Engineer: The surface this nanobody covers combines helices, hydrophobic strand residues and an adjoining loop, with charged side chains among them. It belongs to the nucleoside diphosphate kinase regulator from Gammaproteobacteria.

The target is: MNLEPEIFICETDYDQLNSFLSRQASNQDIHLLMAELDRAEIIPTNEMPDNVVRMYSEVTFTVSTTGKTFSAQLVYPNEVSSRDTISILSPVGSALLGLSVGQSIEWPLSIDRRTLVKIENVNNSHIDK

The starting binder is: QVQLVESGGGLVQAGGSLTLSCVASGRTSNIVAMGWFRQAPGKEREFVAAINKFFEDINYADSVKGRFTISRDDAKNTVYLQMNSLKPEETAVYYCAADLRGSSTRRGSFETYWGQGTQVTVSS

Here is the predicted structure of the unmutated complex.
Amino acid sequence: MNLEPEIFICETDYDQLNSFLSRQASNQDIHLLMAELDRAEIIPTNEMPDNVVRMYSEVTFTVSTTGKTFSAQLVYPNEVSSRDTISILSPVGSALLGLSVGQSIEWPLSIDRRTLVKIENVNNSHIDK
Amino acid sequence: QVQLVESGGGLVQAGGSLTLSCVASGRTSNIVAMGWFRQAPGKEREFVAAINKFFEDINYADSVKGRFTISRDDAKNTVYLQMNSLKPEETAVYYCAADLRGSSTRRGSFETYWGQGTQVTVSS
């Protein structure tokens, strides 16, 4: 049925993301994020593991075929400021939310080839709670 | 839904150069990769080059490495293929393609969209 990794979203992020989505006018580009929210397991914020990607997480991930490592902070679209931030509405951003260190997702390398993107590190130390 | 429109094809002498362009419109924010394929008469469509939007990975078919360069302009939702030192056997219809992250519930679901193609003819 569903072969994708289990994902977790804390109640705080879930509420804030839904509030954000409700305010989007002409919001055809929200479908990816809505799909991720629909399938996520929602847990109390105080029970959220430290190794799970949240809003504002600093995430390090590796593309398996090239070995390249990327680091970025997951943010809302109006907070994108440099290549060190990823919008939650972007294809990459919506795919990272709720993943844990060690999990991988499949991603296109080229039109006919795929790679794996693996979560190497999640830093949540700057996030309240 | 995206629409892809190619341009820049035409007739060129062997050893010459052309630059192809592909402009994407529609739900372009979901595009994760763009690239070029080509189909010569009587042959199967074959991969030429692709560029990944986020990871900046570029891949070429062995037959074009060193002669073709793919690049992109995110502000214009456009990908380019600079083709140098063209050979007669590279006569083909060149197609732009894009992978979009799909709206299905499966993470890792991607949909491929194709342009109408542009003819490149390399005369000897």

Analyst: The structures and the binding changes all come from computer modelling of the interface, not from measurement. Numbering is sequential along each chain, with no antibody scheme.

At the start, binder F54 and F55 in CDR2 cover a hydrophobic patch around target F61. In CDR3, binder F110 rests on target W107 and P108, while binder R101 forms a salt bridge with target E36.

Engineer: What does D57→A + N59→W + F110→E do to the binder?

Analyst: The predicted effect is strongly negative. Binder D57 had paired with target K68, F110 had covered target W107 and P108, and N59 made little contact. The mutant cannot be placed reliably, but losing a salt bridge and putting a charge against nonpolar rings are both plausible costs.

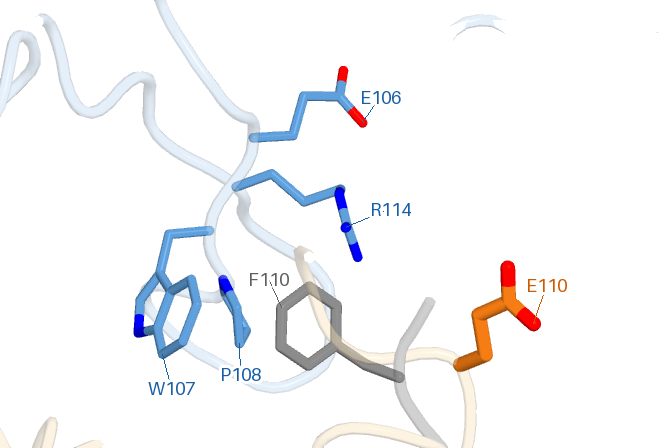
Binder F110→E near target W107, P108 and R114, with the old side chain gray, the new one orange and target residues blue. Each close-up shows one of several predicted models, with close polar atoms joined by dashes; some don't hold up in repeat predictions, and the text doesn't count them.

Engineer: And N30→R + F54→Y + F110→L?

Analyst: This is expected to be a much weaker binder than the start. Binder N30 had touched target L32, and F54 had lain against target F61, I86 and V92. A hydroxyl may suit that patch poorly, and leucine may not replace the F110 ring, but no dependable structure emerges to show either.

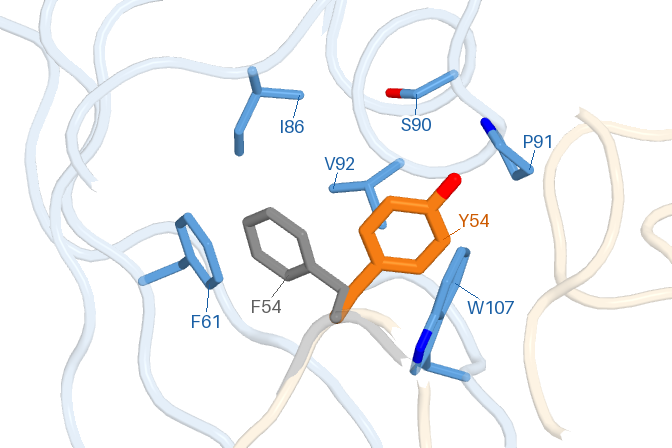
Binder F54→Y beside target F61, I86 and V92.

Engineer: What about F55→Y + T112→S?

Analyst: The modelled interface deteriorates. Binder Y55 keeps target V63 and F70 but loses F61, W107 and V117, while position 112 only grazes target I111 either way. The hydroxyl probably unsettles the ring in its oily surroundings, though neither mutation is tested alone.

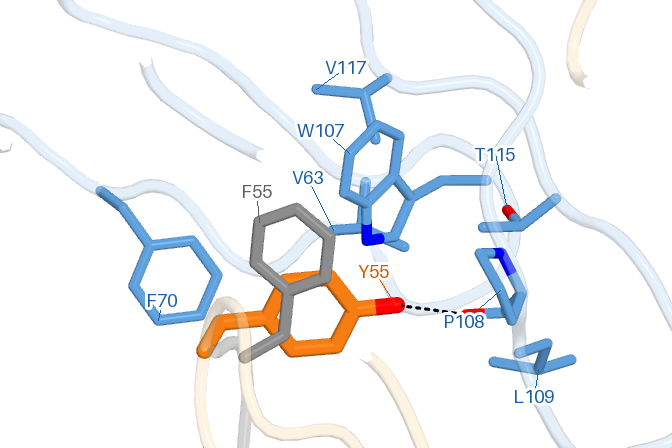
Binder F55→Y among target V63, F70, W107 and V117.

Engineer: How does A33→V + D57→E fare?

Analyst: It is predicted to be helpful and becomes the best design so far. Binder A33 hardly reached the target, whereas valine meets target P108, S110 and I111. Binder E57 lacks the old salt bridge to target K68 in this model, so better filling at 33 seems the likelier explanation, without being isolated.

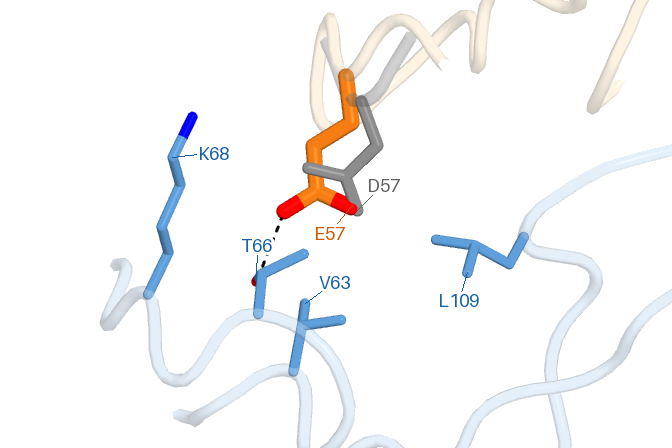
Binder D57→E near target T66, K68 and L109.

Engineer: With those two carried forward, what does A50→Y + R106→Y do?

Analyst: The predicted effect is negative. Binder Y50 adds target L109 to its contact with S110, and Y106 stays on target E4, adding a backbone hydrogen bond. However, binder F47 leaves target S110 and binder F54 leaves target I86. The new rings may shift the fit.

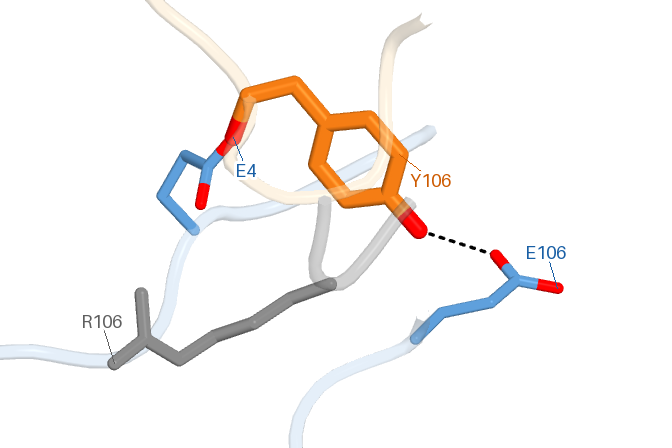
Binder R106→Y near target E4 and E106, with the old binder laid onto the new pose.

Engineer: And D99→L + R106→G?

Analyst: This mutant is expected to be a stronger binder, and both mutations are kept. Binder L99 gives up aspartate's salt bridge to target R114 and lies against target P108 as well as I111. Binder G106 lets go of target E4. Nonpolar packing may be worth more here than the charge pair, although removing the arginine could also contribute.

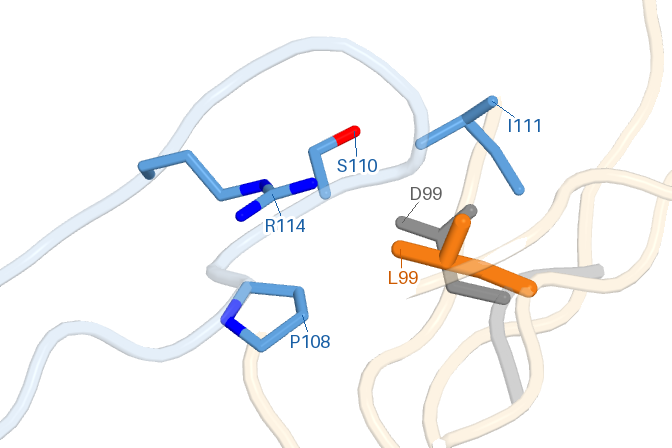
Binder D99→L beside target P108, I111 and R114.

Engineer: What happens with R27→Y + L99→P + F110→P?

Analyst: The modelled interface deteriorates sharply, and no trustworthy pose remains. Binder R27 had a salt bridge to target D29 and a hydrogen bond to H31, while L99 and F110 both touched target P108. Tyrosine cannot supply that charge, and two prolines could distort CDR3.

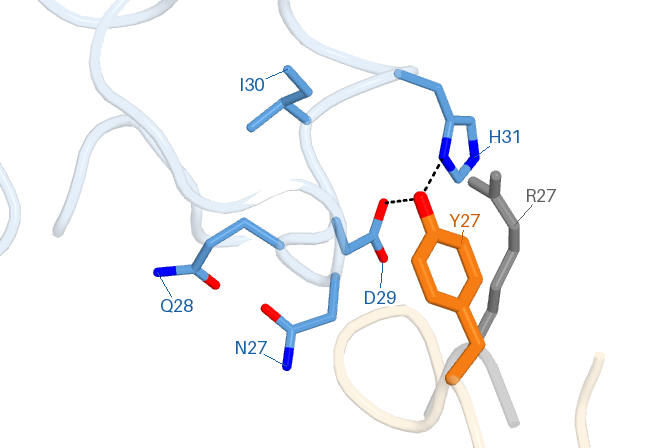
Binder R27→Y near target D29 and H31.

Engineer: What about N52→S + E57→D?

Analyst: It is predicted to be harmless but brings no gain, so it is not kept. Binder S52 loses asparagine's hydrogen bond to the backbone of target P108. In the best design so far, binder E57 now pairs with target K68, and D57 does too, suggesting that either acid serves.

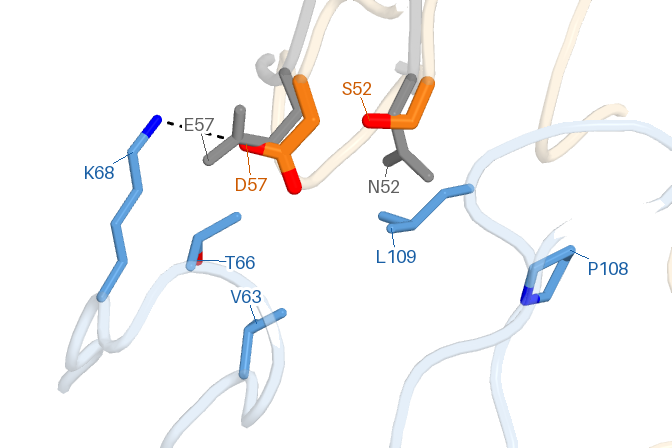
Binder E57→D and N52→S near target K68, P108 and L109.

Engineer: And R27→P + N52→R?

Analyst: The predicted effect is strongly negative. Binder P27 abandons target D29 and H31. Binder R52 hydrogen-bonds to the backbone of target L109 instead of P108, and binder F54 slips off target F61 and I86. Either the lost CDR1 contacts or the displaced ring could be responsible.

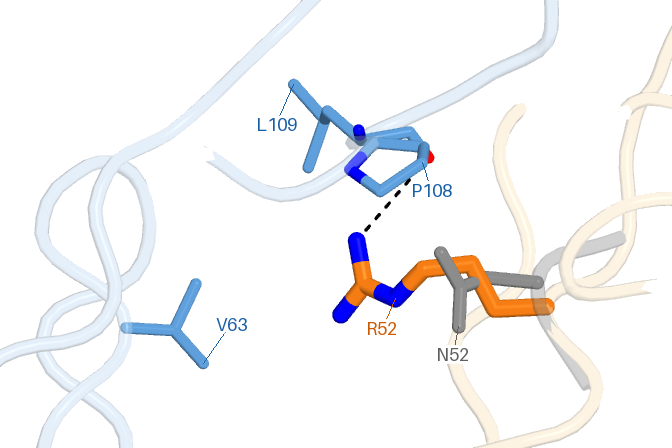
Binder N52→R beside target V63, P108 and L109.

Engineer: How does N52→S + G108→P + T112→L do?

Analyst: The modelled interface improves, making this the best design so far. The binder's new proline meets target W107, where glycine had no lasting contact. Binder L112 settles on target I111, which threonine only brushed, and binder S52 trades its hydrogen bond for contact with target L109. Serine brought no gain alongside E57→D, which hints that the added hydrophobic contacts matter more.

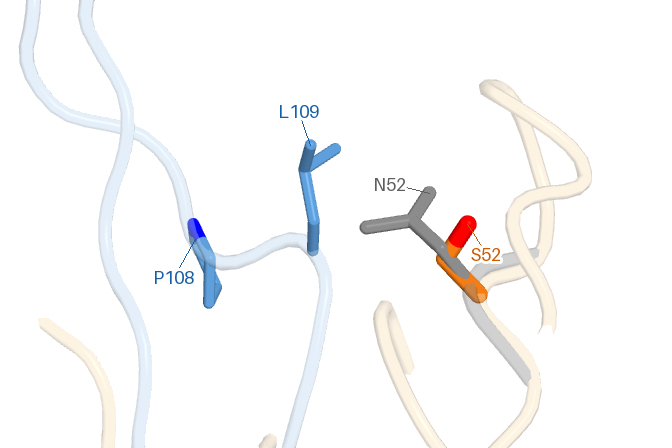
Binder N52→S beside target P108 and L109.

Engineer: Building on that, what does E56→G + S109→V + F110→Y do?

Analyst: The predicted effect is neutral, and nothing is adopted. Binder positions 56 and 109 have no stable contact before or after. Binder Y110 keeps target P108 but loses W107, and binder R101 loses its polar links to target E36, P91 and S94. The contacts don't explain why this costs so little.

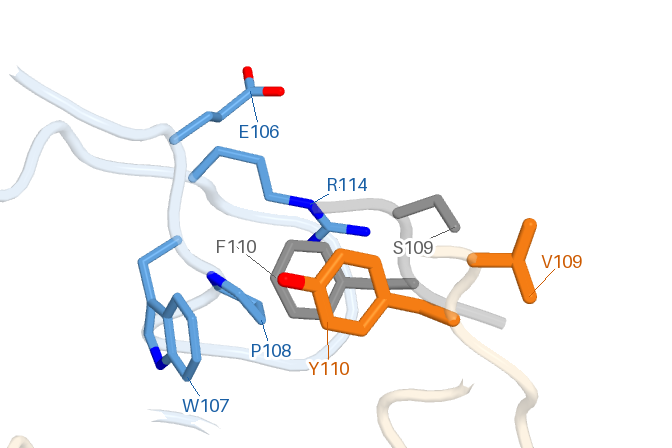
Binder F110→Y and S109→V near target W107, P108 and R114.

Engineer: And I31→Y + F110→N?

Analyst: That is expected to be a weaker binder. Binder position 31 stays out of steady contact, while N110 leaves target W107 and only skims P108 and R114. Binder R101 also loses hydrogen bonds. Since tyrosine at 110 is tolerated, the missing aromatic ring is a reasonable suspect.

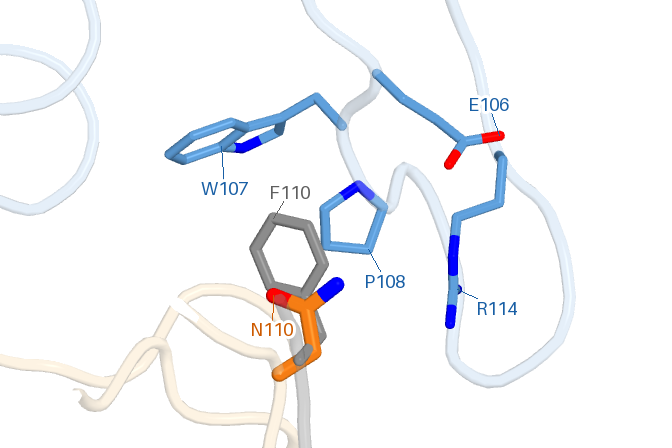
Binder F110→N near target W107, P108 and R114.

Engineer: What about N30→L + I58→L + S103→V?

Analyst: The modelled interface holds level, so the best design so far stands. Binder L30 exchanges a hydrogen bond to target D29 for packing against L32, perhaps an even trade. Binder position 103 touches target H31 with either side chain, and 58 has no steady partner.

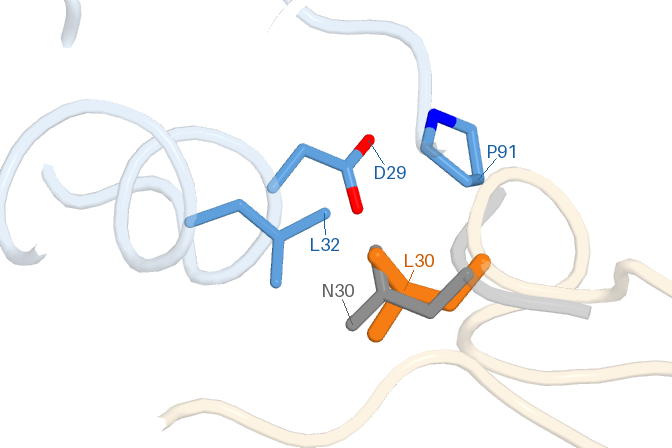
Binder N30→L near target D29, L32 and P91.

Engineer: And just I58→L + S103→V?

Analyst: The pair is predicted to be harmless, with no gain to carry forward. Binder V103 lies on target H31 as serine did, and L58 again makes no lasting contact. Comparison with the previous mutant suggests that N30→L matters little too.

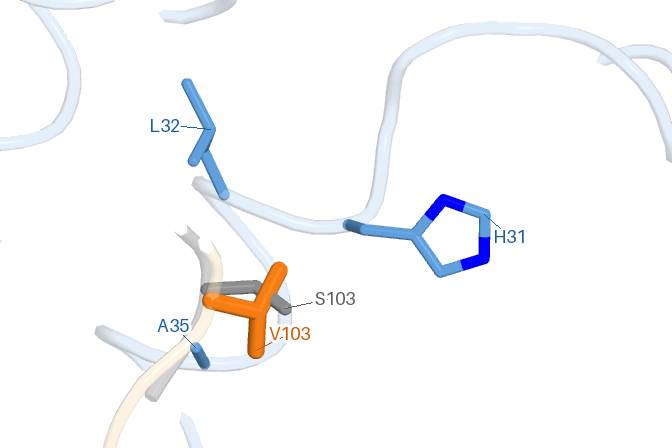
Binder S103→V beside target H31, L32 and A35.

Engineer: What does N30→H + E57→R + L112→T do?

Analyst: It is predicted to be harmful. Binder H30 preserves the hydrogen bond to target D29. Binder R57, however, loses the salt bridge to target K68 and sits near the positive target R113, while binder T112 scarcely reaches target I111. Repulsion and lost packing may both contribute.

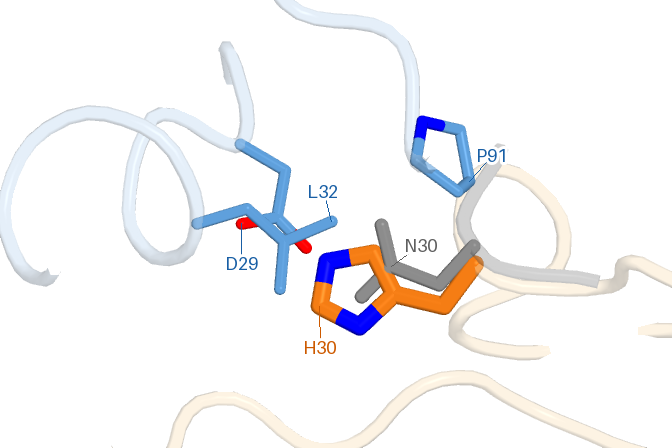
Binder N30→H near target D29, L32 and P91.

Engineer: And N30→G + G106→P + P108→G?

Analyst: The predicted effect is about neutral, so it is not kept. Binder G30 loses the hydrogen bond to target D29, and binder G108 swaps packing on target W107 for a backbone hydrogen bond to E4. Binder P106 drops a backbone bond to target R39 but meets L32, E36 and S94, which may compensate.

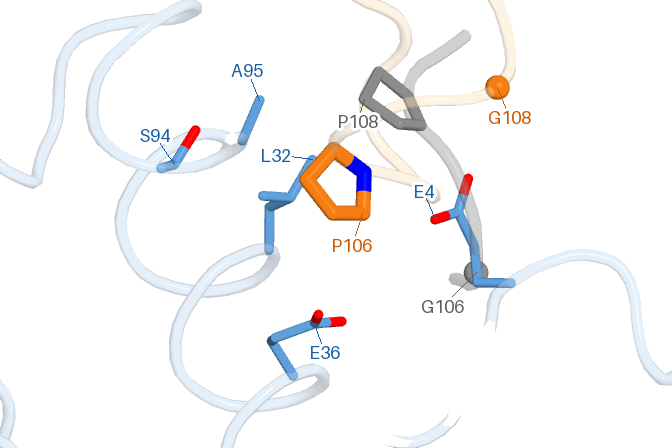
Binder G106→P and P108→G near target E4, L32, E36 and S94, with the old binder laid onto the new pose.

Engineer: Which design is best overall?

Analyst: It carries A33→V + N52→S + D57→E + D99→L + R106→G + G108→P + T112→L. It is expected to be a much stronger binder than the start, and its interface is predicted with confidence.

Its sequence is: QVQLVESGGGLVQAGGSLTLSCVASGRTSNIVVMGWFRQAPGKEREFVAAISKFFEEINYADSVKGRFTISRDDAKNTVYLQMNSLKPEETAVYYCAALLRGSSTGRPSFELYWGQGTQVTVSS

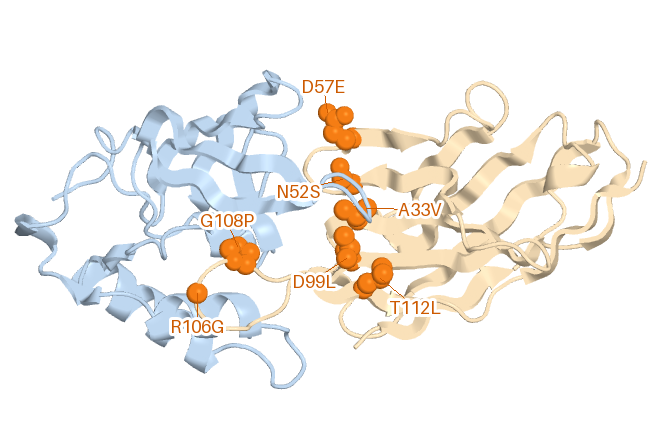
The whole final complex, with the target pale blue, the binder pale orange and side chains that differ from the start as orange spheres.

Engineer: What does this target want from a binder?

Analyst: The predictions favor hydrophobic coverage of target W107 through I111, here from binder V33, L99, P108 and L112, with an aromatic ring at 110. They favor phenylalanines at binder 54 and 55 on the patch around target F61, and an acid at 57 facing target K68. The best design also keeps binder R27 against target D29 and H31, and binder R101 against target E36. Binder 52 accepts serine or asparagine, and 30, 58 and 103 tolerate some variation.

Because the mutations come in groups, the cautions are inferences. The predictions argue against hydroxyls on the rings at binder 54 and 55, bulky residues at 50 and 52, a positive charge at 57, and removal of the arginine at 27 or the aromatic ring at 110.